# Shaping a minibinder against a DUF2442 protein

A leucine near the end of the target's chain offers a hydrophobic side chain in a loop that also carries acidic aspartates. Together with a neighboring set of strands, this loop forms the site approached by a helical minibinder of 93 residues. The target is a DUF2442 domain-containing protein from Coriobacteriia, and the sequence shown may be just one domain of it.

Target sequence: MEFEYVPAVVQAVAGPNKTVFAYFSDGKITQIDIKPKISRGGVFAALEDDSFFANALTVLNGTVAWDVSGHFDPSNCIDVDPYVVYEAPIAADPLVDAAA

Starting binder sequence: SREARERYREEFREALKEAIDLALEKVLEIDPEAAKEVGEVAKELKKEQPALAALFRAAFKLVKIMKKYGIKDPEIREKLEKLRSLARRRPSQ

Structure prediction before any mutation:
């Protein structure tokens, strides 16, 4: 397994039930469940707030992140290991109008 | 940059508005109940400067409405394809 070849996240979109759709540069879309991380506490406990979860969500350093400072500062954010995001369940594009 | 992020948000907002406006026009002729639901999504976009997260949520609702009522219109699909293309680009672009 080559951790240094994980494609970059180009878009992160909040989904239902504390999930995030991650669009990768290679075209893969995954849906990562953030609830386990929230339940463990620590820095992820802030994501329990639905408004913060949805509105602070962004992409920093090629991965899913939440911008704590409002200045898009990678050293002051909540982020997820891009390998973990890439290996999350593959998801269909939520913007496709055809039935899955 | 912040300016690039704002341009992206506005580009997505404009594309979404086009999709909703077209859906309202076409769906009313097909299914009045679906048109009512699309109208509720349209109201959300009339709010002052919606955040990008709200724009995506509205786009997801529009797609869910099309699926729920079995609406398969080629012109609406083209507008949704534009949204899908935008979603795959970096916000800083």
């Amino acid at each position: 397994m080559e951790f240094e070849y994980v494609p970059a996240v180009v878009q992160a979109v909040a989904g239902p039930n504390k999930t995030v759709f991650a669009y990768f540069s290679d075209g893969k879309i995954t849906q990562i469940d953030i609830k386990p991380k929230i339940s463990r506490g620590g820095v992820f406990a802030a994501l329990e707030d639905d408004s913060f979860f949805a509105n602070a969500l962004t992409v920093l350093n090629g991965t899913v992140a939440w911008d704590v400072s409002g200045h898009f500062d990678p050293s002051n954010c909540i982020d997820v290991d891009p390998y973990v995001v890439y290996e999350a369940p593959i998801a269909a594009d939520p913007l496709v109008d055809a039935a899955a | 940059s912040r300016e690039a992020r704002e341009r992206y948000r506005e580009e997505f907002r404009e594309a979404l508005k086009e999709a909703i406006d077209l859906a309202l026009e076409k769906v009313l002729e097909i299914d009045p109940e679906a048109a009512k639901e699309v109208g509720e999504v349209a109201k959300e976009l009339k709010k002052e400067q919606p955040a990008l997260a709200a724009l995506f949520r509205a786009a997801f609702k529009l797609v869910k409405i099309m699926k729920k009522y079995g609406i398969k219109d080629p012109e609406i699909r083209e507008k949704l394809e534009k949204l899908r293309s935008l979603a795959r680009r970096r916000p800083s672009q």

All structures and binding effects described here are inferred by computation, not observed in experiments.

In the starting design, the binder's third helix lays F56 against target Q11 and V13, and F60 against target V13, F21, P94 and L95, the leucine just introduced. Binder V63, K67, R77, L80 and R84 follow the target's tail, while binder R88 reaches target Y23, G27 and D93. From the first helix, binder R5 meets target F72 and binder Y8 hydrogen-bonds to target Q11.

Every change below is made in the binder. Each variant is compared with the parent sequence, meaning the best design up to that point.

## 1. M66L and R77K

What happens with M66L in the third helix and R77K in the fourth?

Prediction: Affinity rises sharply. Position 66 has no stable contact with the target as either methionine or leucine. Binder R77 forms a salt bridge with target D97, which the shorter lysine does not keep, so that bridge appears dispensable. The contacts do not explain the gain, and neither change can be credited alone. Both enter the parent sequence.

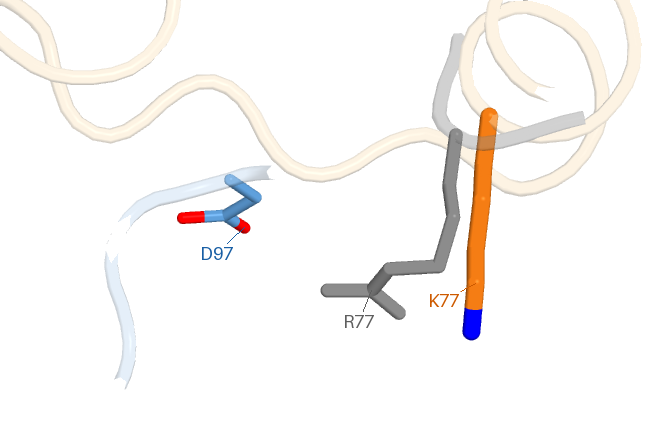
R77K is shown near target D97, with the old side chain in gray, the new one in orange and the target's residues in blue. Dashes in these pictures mark polar contacts in a single prediction; a bond that most other predictions lack is treated as absent in the text.

## 2. K46E

How does the binder respond to K46E, a charge reversal in the second helix?

Prediction: The change is computed to be strongly unfavorable. Neither side chain holds a contact with the target, yet elsewhere binder K67 leaves target A98, and binder R89 and P91 lose their contacts with target Q11. The target is acidic overall, so added negative charge may be unwelcome, or the effect may pass through the binder's own fold. K46 stays.

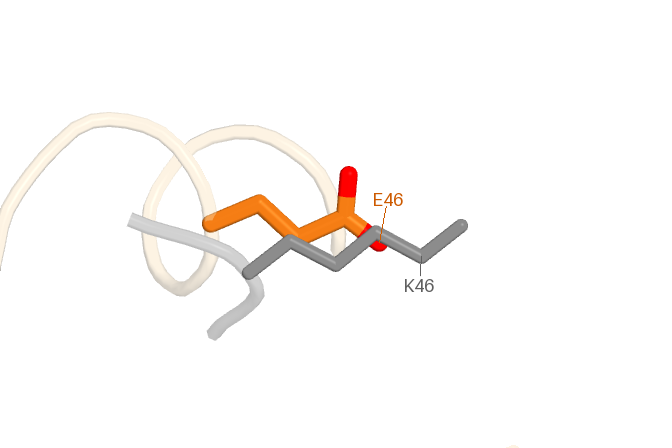
This close-up shows K46E, with no target residue near enough to be drawn.

## 3. Q49K

What follows from Q49K, in the loop leading into the third helix?

Prediction: This change is expected to enhance affinity. Neither glutamine nor lysine engages the target steadily, so direct contacts offer no explanation. A longer-range attraction between lysine and the acidic target is plausible and would agree with the result at position 46. K49 is carried forward.

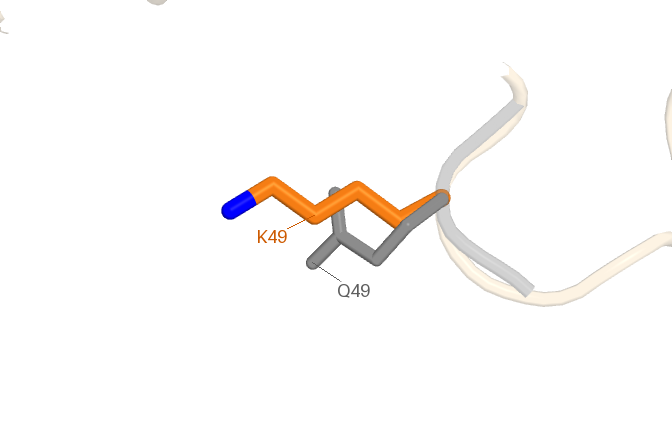
Q49K is drawn on its own, as no target residue lies close by.

## 4. F56S and R57M

What is the effect of changing neighbors in the third helix, with F56S and R57M?

Prediction: Affinity falls steeply, and the variant has no reliably modelled binding position. In the parent sequence, binder F56 rests on target Q11 and V13, while binder R57 only grazes target A54 and N55. Small, polar serine would leave the valine less covered, and methionine lacks arginine's charge and hydrogen-bond donors. Either could contribute, and neither is kept.

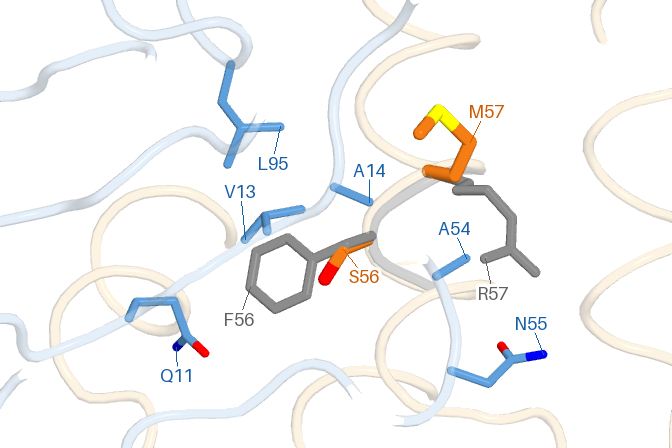
F56S and R57M are laid onto the parent's pose beside target Q11, V13, A54 and N55.

## 5. R2P and F60H

How does the design fare with R2P near the start of the chain and F60H in the third helix?

Prediction: The pair is expected to reduce affinity greatly, and the modelled complex becomes uncertain. Binder R2 has no regular partner on the target, whereas F60 sits among target V13, F21, P94 and L95. Histidine keeps a ring but is smaller and more polar, probably a poor match for this hydrophobic cluster. Proline could also disturb the first helix. The parent sequence stands.

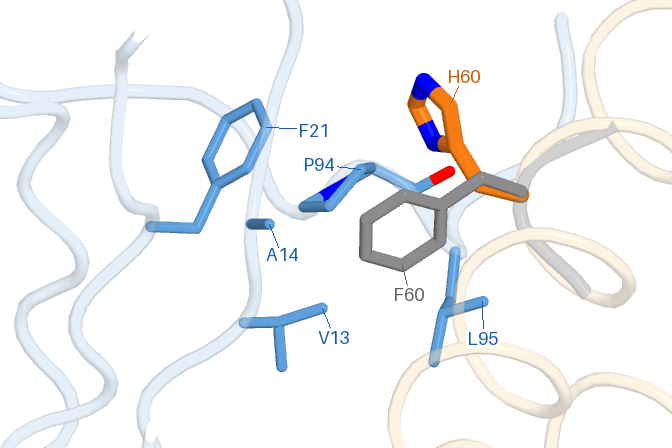
F60H is overlaid on the parent's pose among target V13, F21, P94 and L95.

## 6. A53S and R88N

What do A53S in the third helix and R88N in the fourth do together?

Prediction: A large decrease in affinity is computed, with no dependable placement of the binder. Binder A53 only brushes target A54 and N55. Binder R88 does much more: it lies against target Y23, hydrogen-bonds to the backbone of G27 and forms a salt bridge with D93. Short, neutral asparagine is unlikely to cover all these roles, making it the likelier cause, although it is not tested alone. Both changes are dropped.

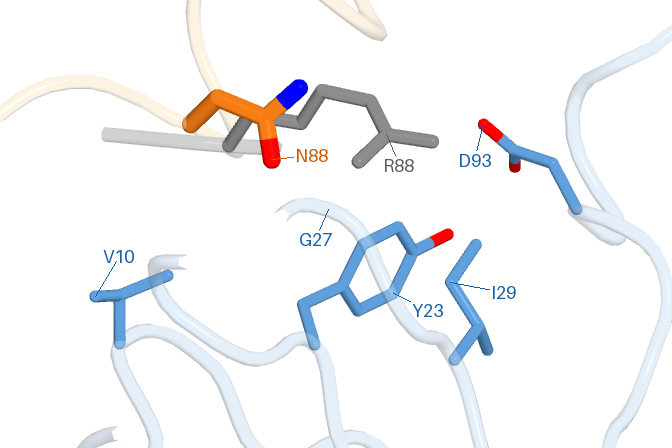
R88N is placed on the parent's pose near target Y23, G27 and D93.

## 7. R2V and F60E

What if positions 2 and 60 take the changes R2V and F60E?

Prediction: This combination is computed to be highly unfavorable, and no trustworthy complex emerges. Binder R2 has no lasting target contact to lose. At position 60, glutamate would put a charge against target V13, F21 and L95, where shedding water is costly. Together with the histidine variant, this suggests a need for a nonpolar side chain, though both variants also alter position 2. R2 and F60 remain.

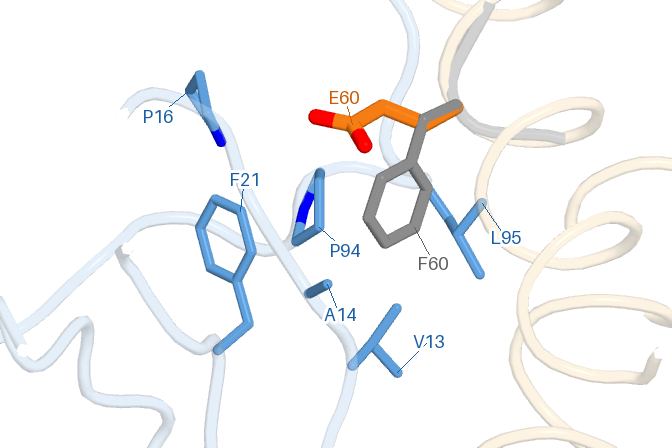
F60E is superimposed on the parent's pose beside target V13, F21, P94 and L95.

## 8. F56L and K64E

Which way does affinity move with F56L and K64E, both in the third helix?

Prediction: Affinity increases substantially. Binder L56 keeps phenylalanine's contacts with target Q11 and V13, and position 64 stays clear of the target before and after. Binder R57 now settles against target A54, hydrogen-bonding to its backbone and to N55. Meanwhile, binder K72 leaves target A99, and the backbone of binder R89 loses its hydrogen bond to target Q11.

Leucine may let the helix sit more snugly while still covering the valine, as serine probably could not, but the two changes are not separated. The gain despite K64E also shows that more positive charge is no general rule. Both join the parent sequence.

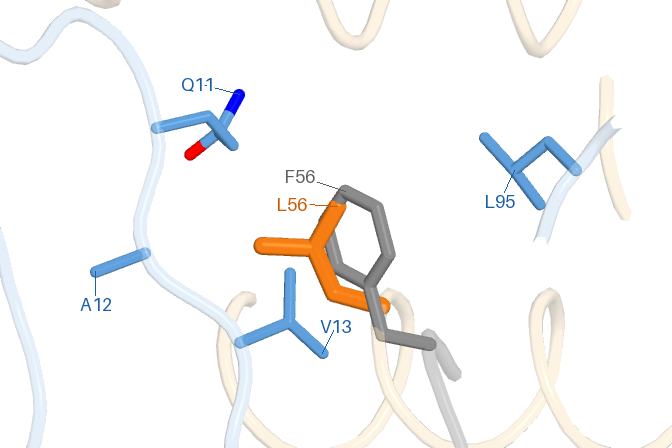
F56L is shown next to target Q11, A12, V13 and L95.

## 9. A53L and L80I

What comes of A53L in the third helix combined with L80I in the fourth?

Prediction: Affinity falls a long way, and the binder's position on the target is unresolved. Binder A53 lies at the edge of contact with target A54, N55 and L57, where leucine may be too bulky. Binder L80 rests against target D97, and isoleucine, which branches nearer the backbone, could alter that fit or strain the helix. Neither change is retained.

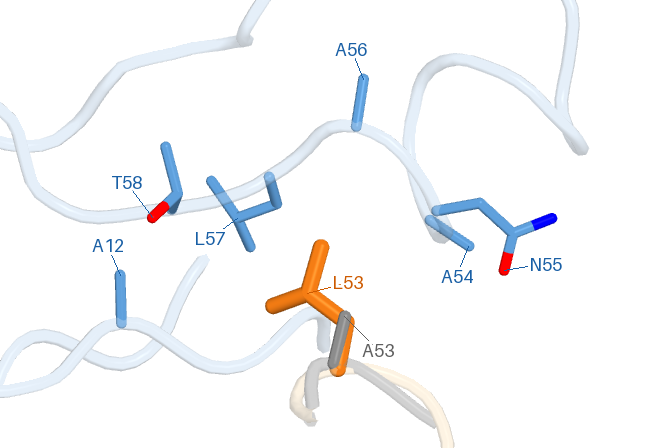
A53L is laid onto the parent's pose near target A54, N55 and L57.

## 10. V63I and R90I

How do V63I in the third helix and R90I in the closing loop affect binding?

Prediction: They are expected to reduce affinity markedly. Each isoleucine keeps its predecessor's partners: target L95 and D97 for position 63, and target V10 for position 90. However, binder R57 loses its hydrogen bonds to target A54 and N55, and binder F60 loses contact with target Y23. The extra bulk at position 63 may nudge the helix out of place. The parent sequence is unchanged.

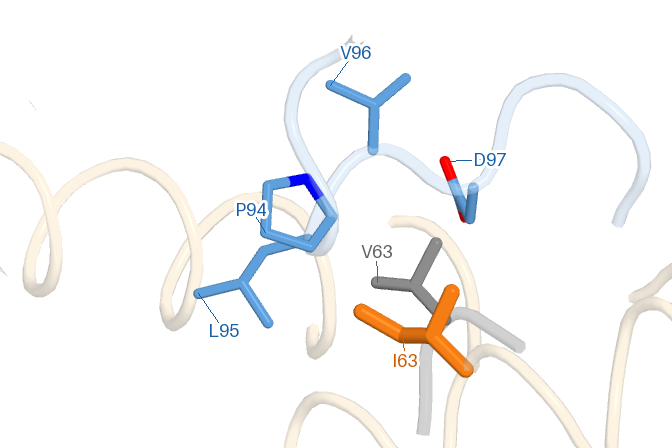
V63I appears beside target P94, L95, V96 and D97.

## 11. V63I and R89H

What happens when V63I is paired with R89H in the closing loop?

Prediction: Affinity decreases sharply. Binder I63 still meets target L95 and D97, while histidine gives up R89's faint contact with target V10 and Q11. Binder A53, F60 and K72 gain contacts with target L57, P16 and A99, respectively, but F60 leaves target V13 and binder R57 again loses its hydrogen bonds. That repeated loss points toward the shared V63I without proving it responsible. V63 and R89 stay.

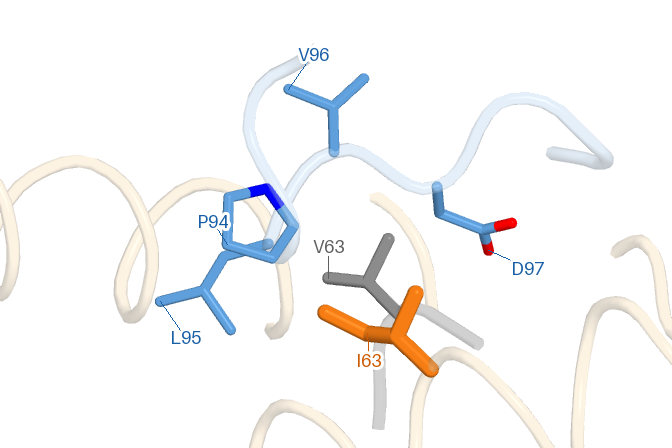
V63I, from the variant that also carries R89H, is shown with target L95 and D97.

## 12. L56R and Q93T

What results from L56R in the third helix and Q93T at the end of the binder?

Prediction: The variant is computed to be very unfavorable and cannot be placed on the target with confidence. Binder Q93 has no settled contact, but L56 covers target Q11 and V13. Arginine would bring a long, charged side chain to a spot occupied by nonpolar leucine or phenylalanine in the better designs. As with serine, lost hydrophobic packing is a reasonable inference. Both changes are discarded.

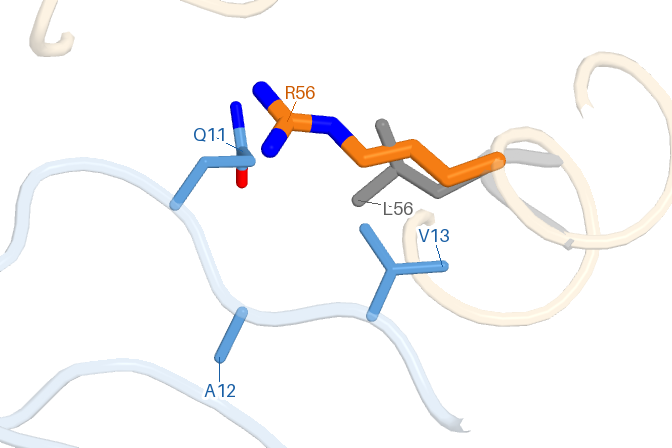
L56R is overlaid on the parent's pose beside target Q11, A12 and V13.

## 13. R57E and V63W

How does the third helix respond to R57E and V63W?

Prediction: A steep fall in affinity is expected, and the model finds no convincing bound arrangement. Glutamate cannot donate the hydrogen bonds that binder R57 makes to target N55 and the backbone of A54. Tryptophan is far larger than the valine that fits against target L95 and D97. Either mismatch could be enough, and the parent sequence is kept.

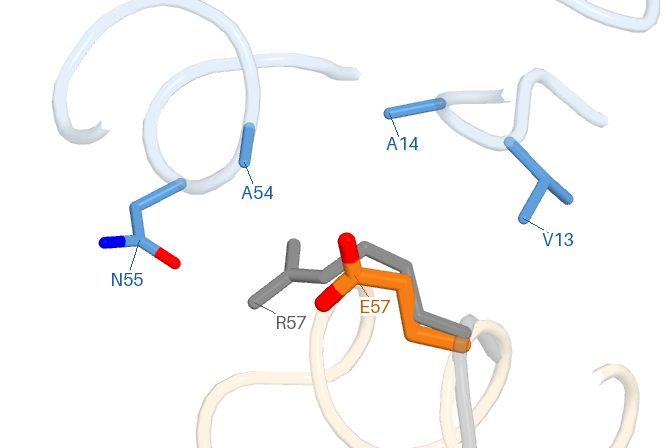
R57E is set onto the parent's pose near target V13, A14, A54 and N55.

## 14. R57T and A59T

What is the result of placing two threonines in the third helix, R57T and A59T?

Prediction: Affinity decreases greatly. Binder T57 trades target A54 and N55 for packing and a hydrogen bond with the backbone of target A14. Binder T59 presses on target L95, which alanine hardly reaches. The whole binder shifts: A53 gains target A12 and L57, and F60 exchanges target Y23 for P16. Binder R5 and Y8 also let go of target F72 and Q11. The new contacts apparently fail to repay those lost, and neither change is adopted.

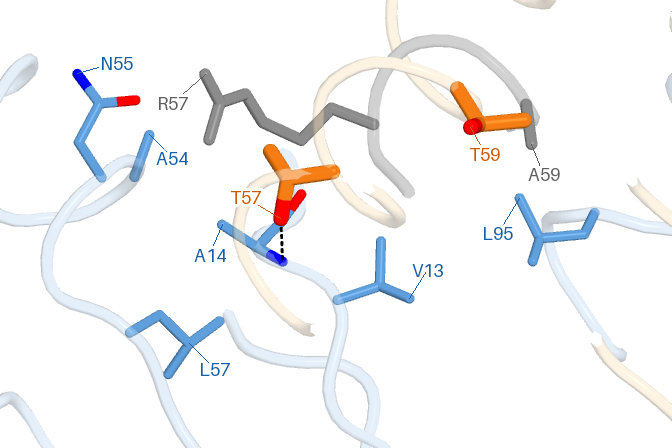
R57T and A59T are shown with target A14, A54, N55 and L95.

## 15. R57I and P91T

Where do R57I in the third helix and P91T in the closing loop take the design?

Prediction: Affinity falls considerably. Binder I57 lies against target A14 and A54, but its side chain cannot hydrogen-bond. Binder T91 gives up proline's contact with target Q11 and only skims V10. Binder F60 gains target P16 while losing V13, Y23 and L95. Arginine's reach and hydrogen bonds may help hold this helix in register, although every replacement of R57 comes with a second change. R57 and P91 remain.

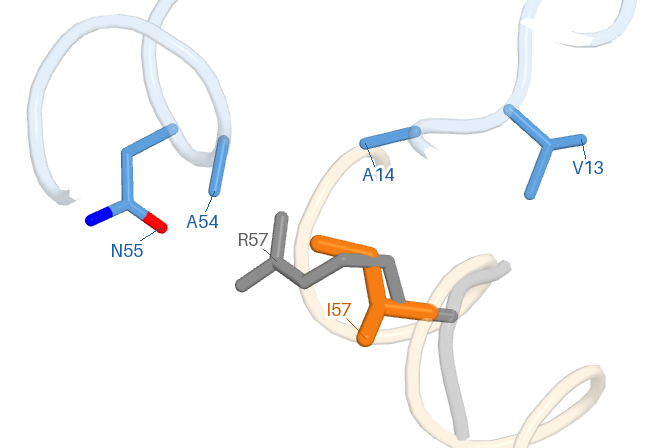
R57I is drawn with target V13, A14, A54 and N55.

## 16. A87G and R89L

What do A87G in the fourth helix and R89L in the following loop bring?

Prediction: These changes are expected to reduce affinity by a wide margin. The backbone of binder A87 hydrogen-bonds to target Q11, whereas glycine only grazes that residue. Glycine has the same backbone groups, so its flexibility may be loosening the end of the helix. Binder R89 lightly touches target V10 and Q11, and leucine keeps only the slight contact with Q11. Neither change is carried forward.

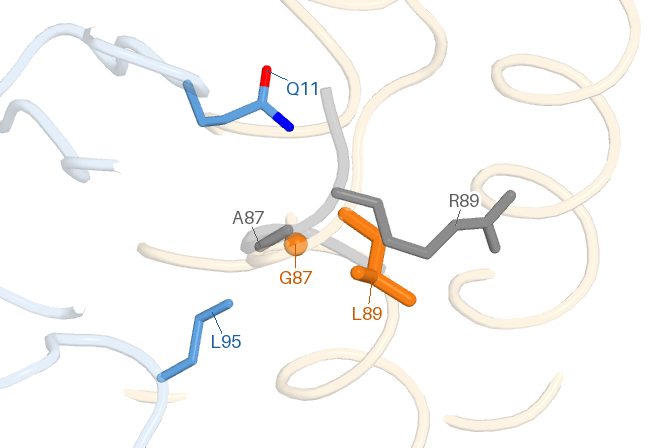
A87G and R89L are shown near target Q11 and L95.

## The resulting design and what the target favors

The best design is variant 8, which carries Q49K, F56L, K64E, M66L and R77K. Its predicted affinity is far higher than that of the start, and its interface is modelled with confidence.

Final binder sequence: SREARERYREEFREALKEAIDLALEKVLEIDPEAAKEVGEVAKELKKEKPALAALLRAAFKLVEILKKYGIKDPEIKEKLEKLRSLARRRPSQ

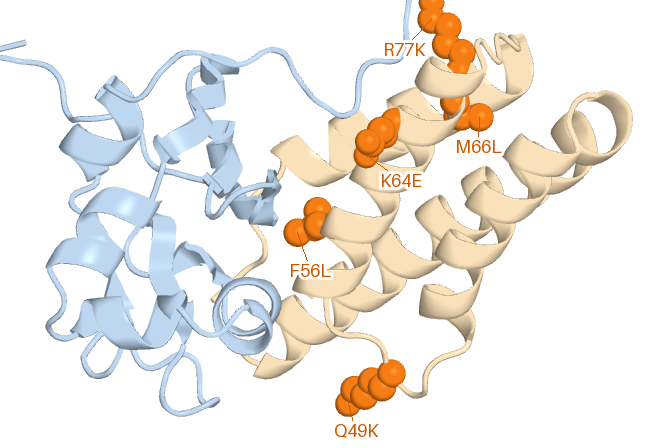
The whole final complex is shown with the target in pale blue, the binder in pale orange and the side chains that differ from the start as orange spheres.

The predictions favor a hydrophobic center on the binder's third helix: leucine at 56 against target Q11 and V13, phenylalanine at 60 among target V13, F21, Y23, P94 and L95, and a compact valine at 63 against target L95 and D97.

Around that center, they favor long side chains that donate hydrogen bonds. Binder R57 reaches target A54 and N55, and binder R88 joins target Y23, G27 and D93. Binder K67 and R84 hold the backbone of the target's tail, though neither is varied here. Binder Y8, P91 and the backbone of A87 gather around target Q11. Away from the contacts, lysine is preferred at binder positions 46 and 49.

The predictions argue against polar or charged residues at binder positions 56 and 60, extra bulk at 53 and 63, glycine at 87, and replacing R57 or R88. Most of these lessons come from paired changes, so they are firmer for the combinations than for any single residue.